# Mutating a Minibinder Against a Cyanobacterial Low-Complexity Protein

The target was a low-complexity protein from Cyanobacteriota, possibly a single domain of it.

Target sequence: MTVDEFLAAYQAGKRDFQGIVLESANLFDCDIRNCDLSGAQAQGAYLPYAKLSRVRLIQATLTGANLGNAFLQAADLSNAELQGAVMSYTNLRGAILAGAKLYQANLYRADLTGADLTRADLRQVNLSRAILTKAQLTNADLRGANLFRAQAVDLSEAICDRTTIDPNGYPMEN

Starting binder: MKDYKFKKITAEEVLQLALSWLAENGITDEDSVEKVVYFVENEPDIEKLLKLVVKIMEEIAEEHGVPEEEIEKFIESLEE

Modelled complex:
Amino acid sequence: MTVDEFLAAYQAGKRDFQGIVLESANLFDCDIRNCDLSGAQAQGAYLPYAKLSRVRLIQATLTGANLGNAFLQAADLSNAELQGAVMSYTNLRGAILAGAKLYQANLYRADLTGADLTRADLRQVNLSRAILTKAQLTNADLRGANLFRAQAVDLSEAICDRTTIDPNGYPMEN
Amino acid sequence: MKDYKFKKITAEEVLQLALSWLAENGITDEDSVEKVVYFVENEPDIEKLLKLVVKIMEEIAEEHGVPEEEIEKFIESLEE
């Protein structure tokens, strides 16, 4: 299915796009809110400013995708593959990222207020200046992560070590 | 979405035009300036950058209550 066919189907009211192939697709500023994109193959997709609120992306492959400035409020990204994804300035309020694979993702200034990051792989992520108010980080792996100037982060149940940079810019103890 | 016909322009020129427009409209807050600089520095594809900067500047204009006619002037400064 081409991008134009996908967007036309959405405009005609289709919402079930499970397993769709959108590799390297240009979806800049698109509106596909409320879609089920679970299992989508969207490696390298270009999604800045995309309206993706309440989208299901469960187990989707978004490796290297660009989601900068995207709107992912209440989206379900459980177990999604987001390794190396660009998610700077992304709105992830209330998003579910439980078990998501975010190794080396860029979450600079992302809004993760109320997000569920339980068991997420956040190794080597850039979370500098991210908003983590009420984010759930139980068993999330933050080894190598940069949290410099991150706001309202609670690391008490996360996996950290001396490679983790805390909100004050210092290596974590232990 | 409108298809723009952008003139031949460098990332540095895009940055200068965007920052001048912010200053002319009294927009001096660090968050707005930093966002523009960040994306100009981190989007190497000039055609993608131009579309992205238009969206960023529209967002900033809306946040600061700048009239639509003023943002249209910024967009025109990027067009052929």

All structures and changes in binding were predicted by computation, and none was confirmed by measurement.

## Candidate 1: F39H and L52I

With F39H and L52I, the complex was predicted to form more readily. On binder helix 2, F39 had rested against target N69 and Y89; histidine kept the Y89 contact and hydrogen-bonded to N69, plausibly suiting this partly polar site. On helix 3, I52 only grazed target F28, Y46 and Y49, whereas leucine had packed against Y49. Neither mutation could be credited alone, and both entered the current lead.

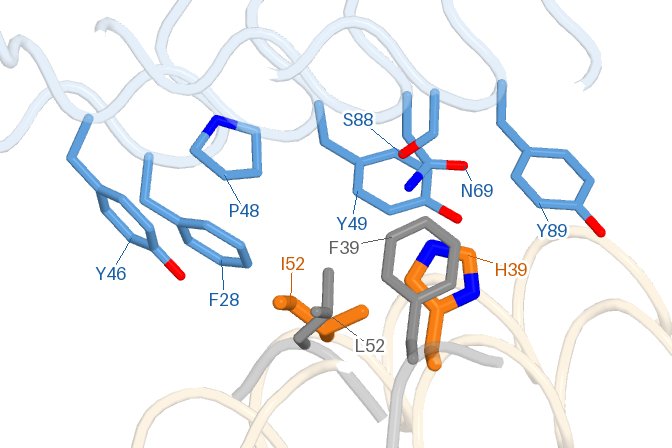
F39H and L52I near target F28, Y46, Y49, N69 and Y89, with old side chains gray, new ones orange and target residues blue. These views use one predicted model apiece and draw its polar contacts as dashes; the text counts only contacts that most of the models share.

## Candidate 2: N42T

Taken alone, N42T was expected to bind about as tightly as the current lead. Neither side chain made lasting contact with the target from this helix 2 position, and N42 was retained.

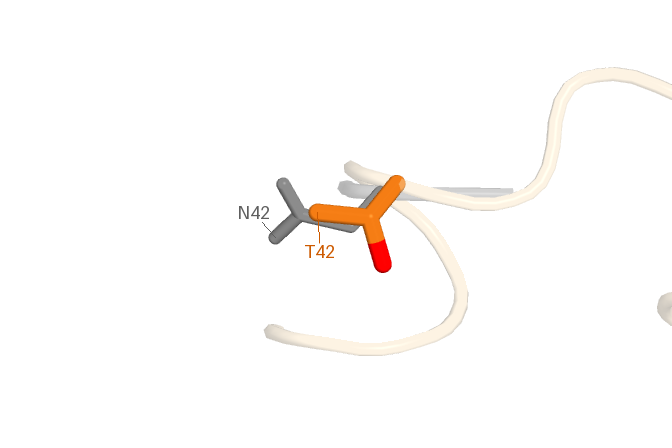
N42T, with no target residue close enough to draw.

## Candidate 3: E34R

The E34R variant looked like a far worse binder in the prediction. E34, on helix 2, had formed salt bridges with target R109 and R129 and a hydrogen bond with target Y108. The variant could not be placed reliably, probably because its new positive charge faced two arginines.

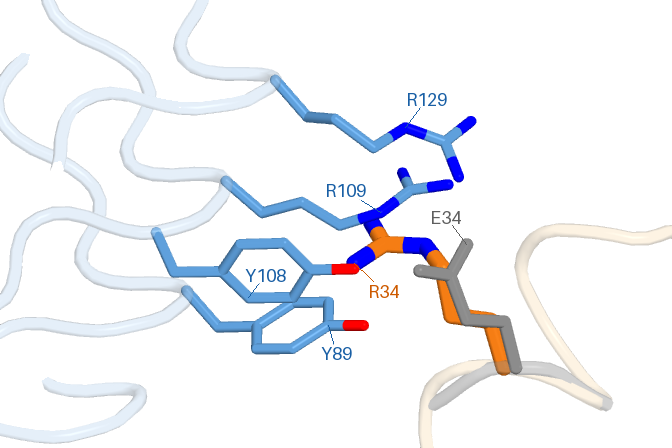
E34R laid onto the earlier design's pose, near target Y108, R109 and R129.

## Candidate 4: K35Q, K48N, K51N and I52V

The model said these mutations greatly weakened the interface. On helix 2, Q35 still touched target Y89 but lost the lysine's hydrogen bond to target N69. On helix 3, N48 and N51 stayed against target Y46 and F28, respectively, and V52 remained peripheral. Removing three lysines may also have reduced attraction to the acidic target, but no single cause was isolated.

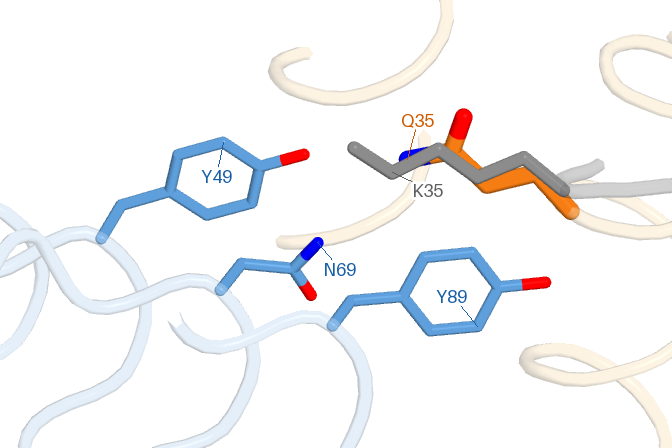
K35Q near target Y49, N69 and Y89.

## Candidate 5: E34R, K48V, K51P and E59L

As I read the prediction, this set was a large loss for binding. No dependable pose emerged. E34R had already been damaging by itself, so little could be learned about the rest. Proline might have distorted helix 3, and leucine could not supply E59's hydrogen bond to target Y49.

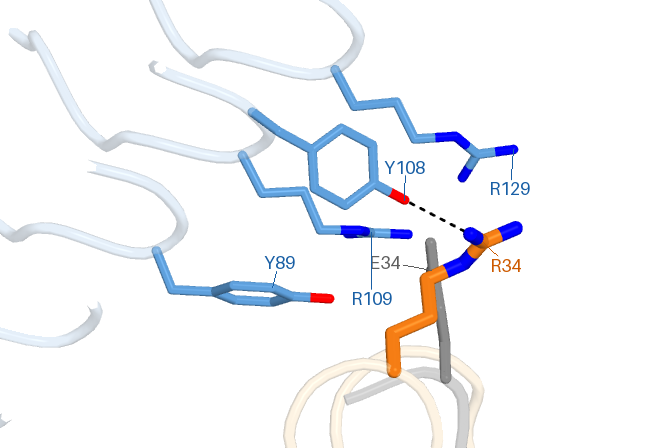
E34R near target Y89, Y108, R109 and R129.

## Candidate 6: K55V

With K55V, the complex was predicted to form less readily. K55, on helix 3, had lain against target F28, D29 and Y49, its charged tip pairing with D29. Valine kept the aromatic contacts but lost D29 altogether. Binder K35 gained a hydrogen bond to Y49 and binder I52 settled against F28, yet these apparently did not make up for the salt bridge.

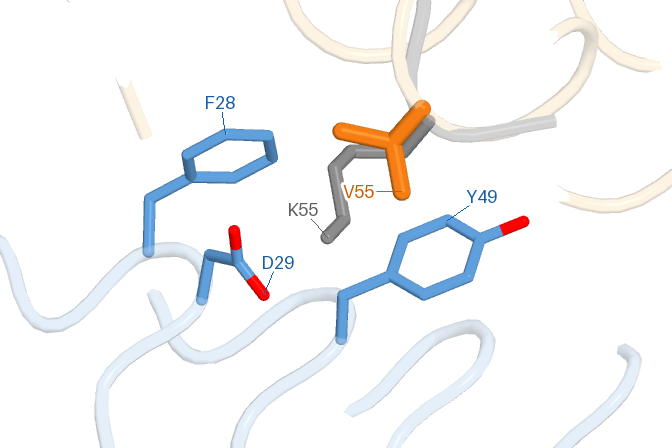
K55V near target F28, D29 and Y49.

## Candidate 7: D31P, Y38K, K48N and I56Y

This variant was expected to bind far less tightly than the current lead, and its placement was uncertain. On helix 2, D31 had paired with target R109, while Y38 had nestled against target S88, Y89 and Y108 and hydrogen-bonded to N106. Losing that acid and that ring was a plausible cause, although the mutations also replaced helix 3 residues touching target Y46 and Y49.

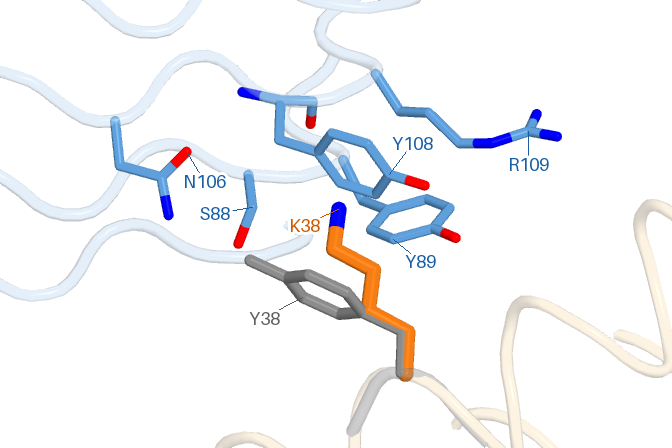
Y38K laid onto the earlier design's pose, near target S88, Y89, N106 and Y108.

## Candidate 8: K35W and I56W

The double tryptophan variant looked like a worse binder in the model. W35 preserved the contacts with target N69 and Y89, but W56 merely brushed target Y49, where isoleucine had packed. Binder E59 traded its hydrogen bond to Y49 for packing, while binder Y38 gained one to target S88. The extra bulk may have disturbed the fit around Y49.

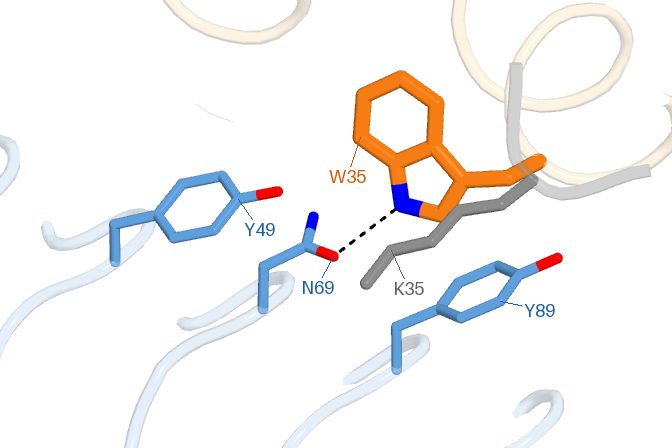
K35W near target Y49, N69 and Y89.

## Candidate 9: Y38V, H39Y, I52T and E59G

The model said this combination severely weakened the interface, and it offered no trustworthy pose. Valine lacked the ring and hydroxyl with which Y38 had engaged the target, and glycine removed the side chain bonded to target Y49. H39's bond to target N69 was also at stake, so blame could not be apportioned.

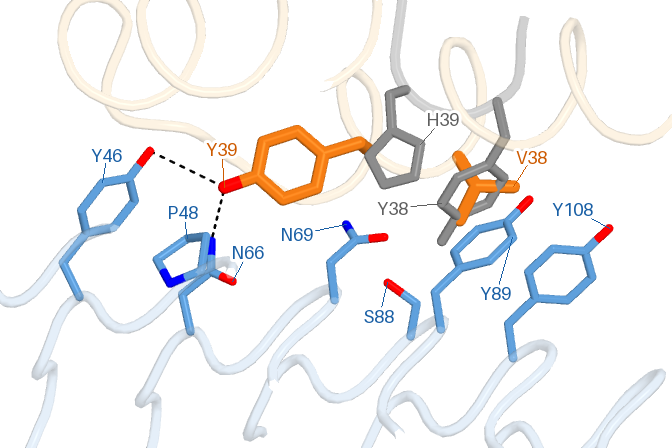
Y38V and H39Y near target N69, S88, Y89 and Y108.

## Candidate 10: E34D, H39F, K48E and I52L

To my eye, the prediction made these a large loss for binding. D34 kept both salt bridges but lost the hydrogen bond to target Y108. F39 and L52 reversed the first candidate's mutations, giving up a hydrogen bond to target N69 and regaining packing against target Y49. E48 added a hydrogen bond to target Y46, evidently not enough to compensate.

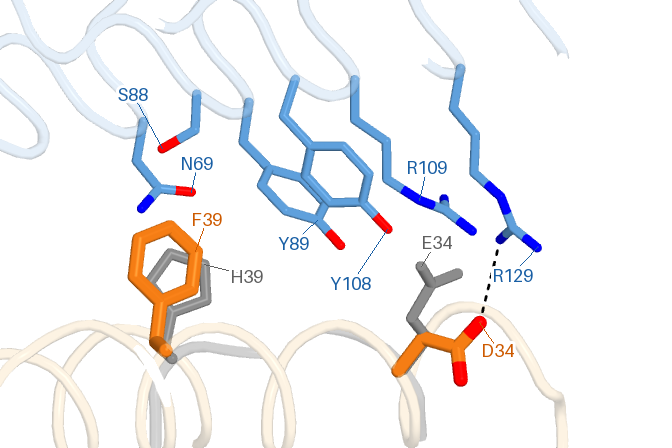
E34D and H39F near target N69, Y89, Y108, R109 and R129.

## Candidate 11: E34I

With E34I, the complex was predicted to form more readily. Isoleucine gave up both salt bridges and the hydrogen bond, making only glancing contact with target Y89, Y108 and R109. The contacts did not explain the gain, but the salt bridges were apparently dispensable. This became the current lead.

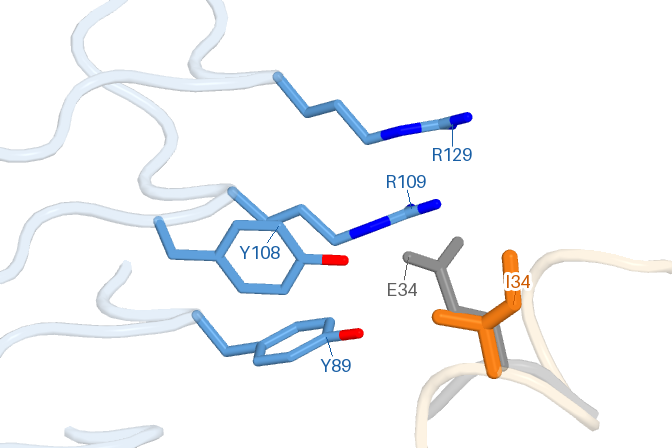
E34I near target Y89, Y108, R109 and R129.

## Candidate 12: I34E and E80V

This pair was expected to bind less tightly than the current lead. E34 recovered its bonds to target Y108, R109 and R129, and binder E30 also paired with R129. Position 80, at the binder's tail, had no stable target contact either way. The result agreed with the previous candidate, although E80V could have contributed. I34 stayed.

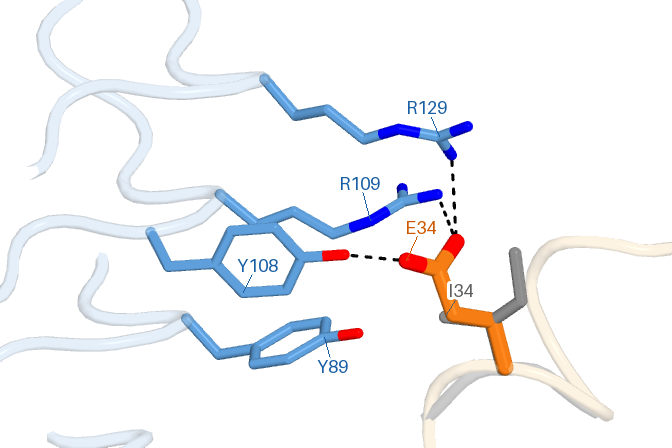
I34E near target Y108, R109 and R129.

## Candidate 13: K48R and I52L

In the prediction, this variant looked like neither a better nor a worse binder. Arginine lay against target Y46 as lysine had, and leucine regained its packing against target Y49. Both conservative swaps seemed tolerable, unless their effects cancelled, and neither was adopted here.

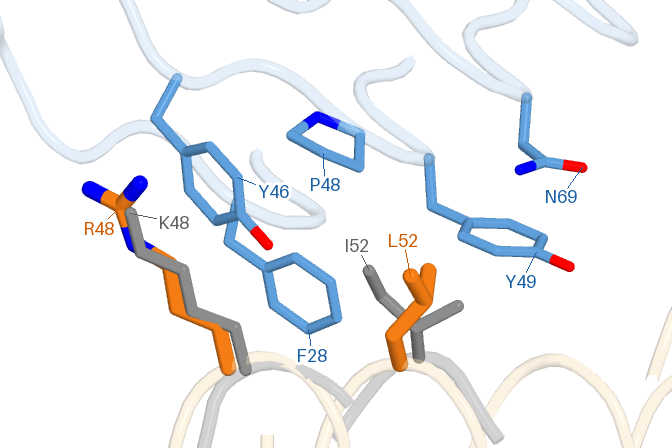
I52L and K48R near target F28, Y46 and Y49.

## Candidate 14: E30Q, K35S, H39F and I56P

The model said these mutations sharply weakened the interface, leaving the binding pose unresolved. E30 had only skimmed target R129, but K35 and H39 had both hydrogen-bonded to target N69 and leaned on Y89. Serine was probably too short for that role, phenylalanine had no polar group, and proline risked bending helix 3 beside target Y49.

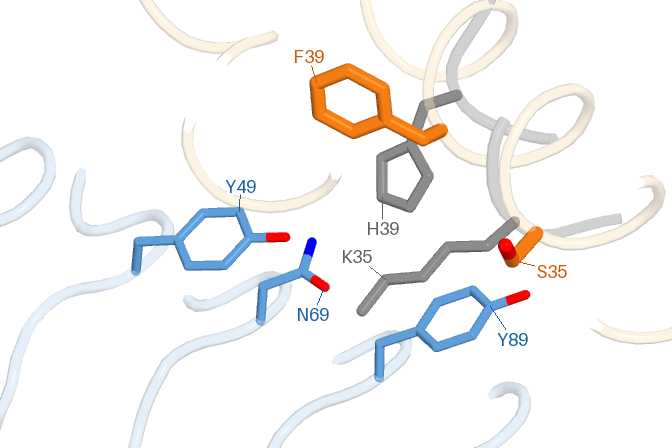
K35S and H39F laid onto the earlier design's pose, near target N69 and Y89.

## Candidate 15: I34E, E41Q, K48R and K51Y

In my reading, this set was a predicted gain for binding. E34 again engaged target Y108, R109 and R129, Q41 stayed clear of the target like the glutamate before it, and R48 remained against target Y46. Y51 took over the lysine's contact with target F28, where an aromatic ring might have packed better. Since I34E and K48R had not helped in earlier pairings, K51Y was a plausible contributor, though never isolated. All four entered the current lead.

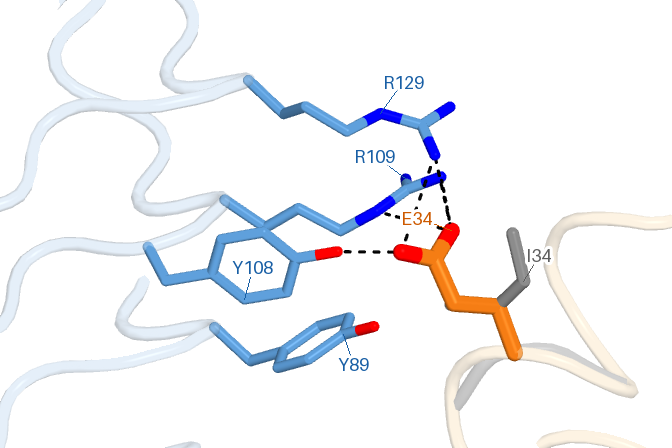
I34E near target Y89, Y108, R109 and R129.

## Candidate 16: Y51F and K55W

With Y51F and K55W, the complex was predicted to form far less readily, and no reliable pose was found. Y51F removed just a hydroxyl near target F28, whereas K55W replaced the charge paired with target D29 by a bulky ring. The earlier K55V result made position 55 the likelier cause.

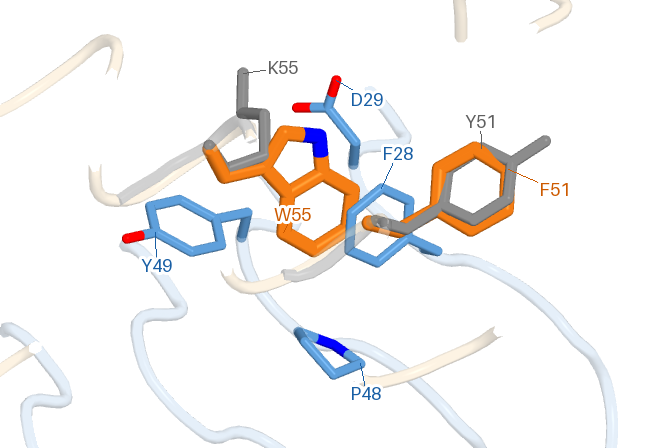
K55W and Y51F laid onto the earlier design's pose, near target F28, D29 and Y49.

## Candidate 17: E34D, K35F, Y38T and R48M

This variant was expected to bind far less tightly than the current lead and could not be positioned with confidence. It shortened the acid facing target R109 and R129, removed the amine bonded to target N69, took away the ring beside target Y89 and Y108, and neutralized the residue against target Y46. Any of these could have mattered.

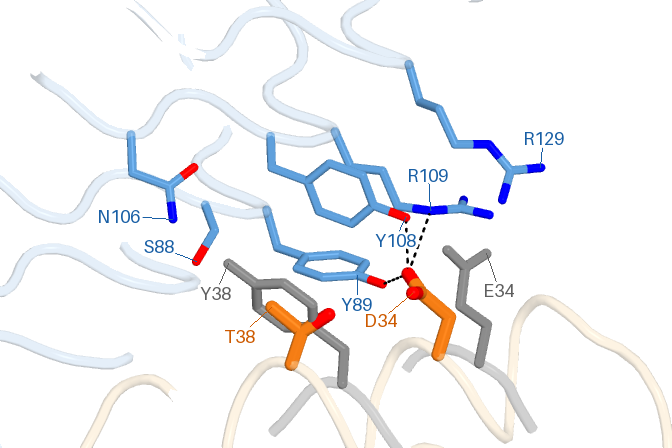
E34D and Y38T near target Y89, N106, Y108, R109 and R129.

## The resulting design

Candidate 15 was the best overall, differing from the start by F39H, E41Q, K48R, K51Y and L52I. It was predicted to bind far better than the starting design, with a confidently modelled interface.

Final binder: MKDYKFKKITAEEVLQLALSWLAENGITDEDSVEKVVYHVQNEPDIERLLYIVVKIMEEIAEEHGVPEEEIEKFIESLEE

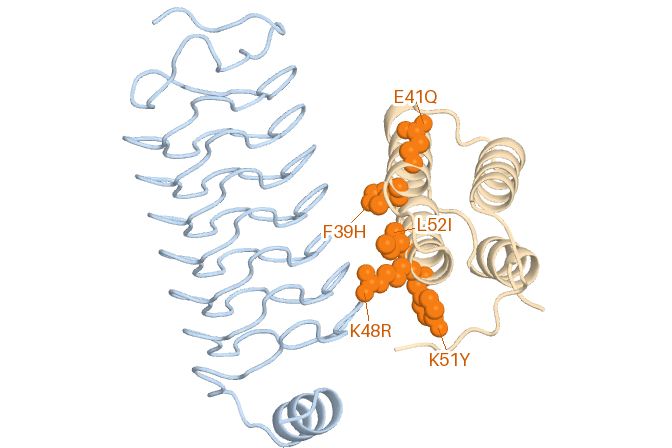
The final complex, with the target pale blue, the binder pale orange and side chains that differ from the start as orange spheres.

## What the predictions favored

The target presented loops rich in aromatic residues, and two binder helices covered them. On helix 2, the predictions favored Y38 against target S88, Y89, N106 and Y108, with K35 and H39 hydrogen-bonding to target N69. Every variant lacking Y38 fared far worse, although each carried other mutations. Binder D31 and E34 faced the target's arginines, but position 34 did not require an acid: isoleucine outperformed glutamate in the one direct comparison.

On helix 3, the clearest preference was for K55, whose long side chain lay against target F28 and Y49 while pairing with D29. The favored design also placed R48 against target Y46, Y51 against F28, and I56 and E59 against Y49. Position 52 seemed to accept isoleucine or leucine.

The predictions argued most directly against arginine at binder position 34 and against losing the lysine at 55. On weaker evidence from combined mutations, they also disfavored helical prolines, bulky rings at 56, and removing the hydrogen bonds to target N69 and Y49.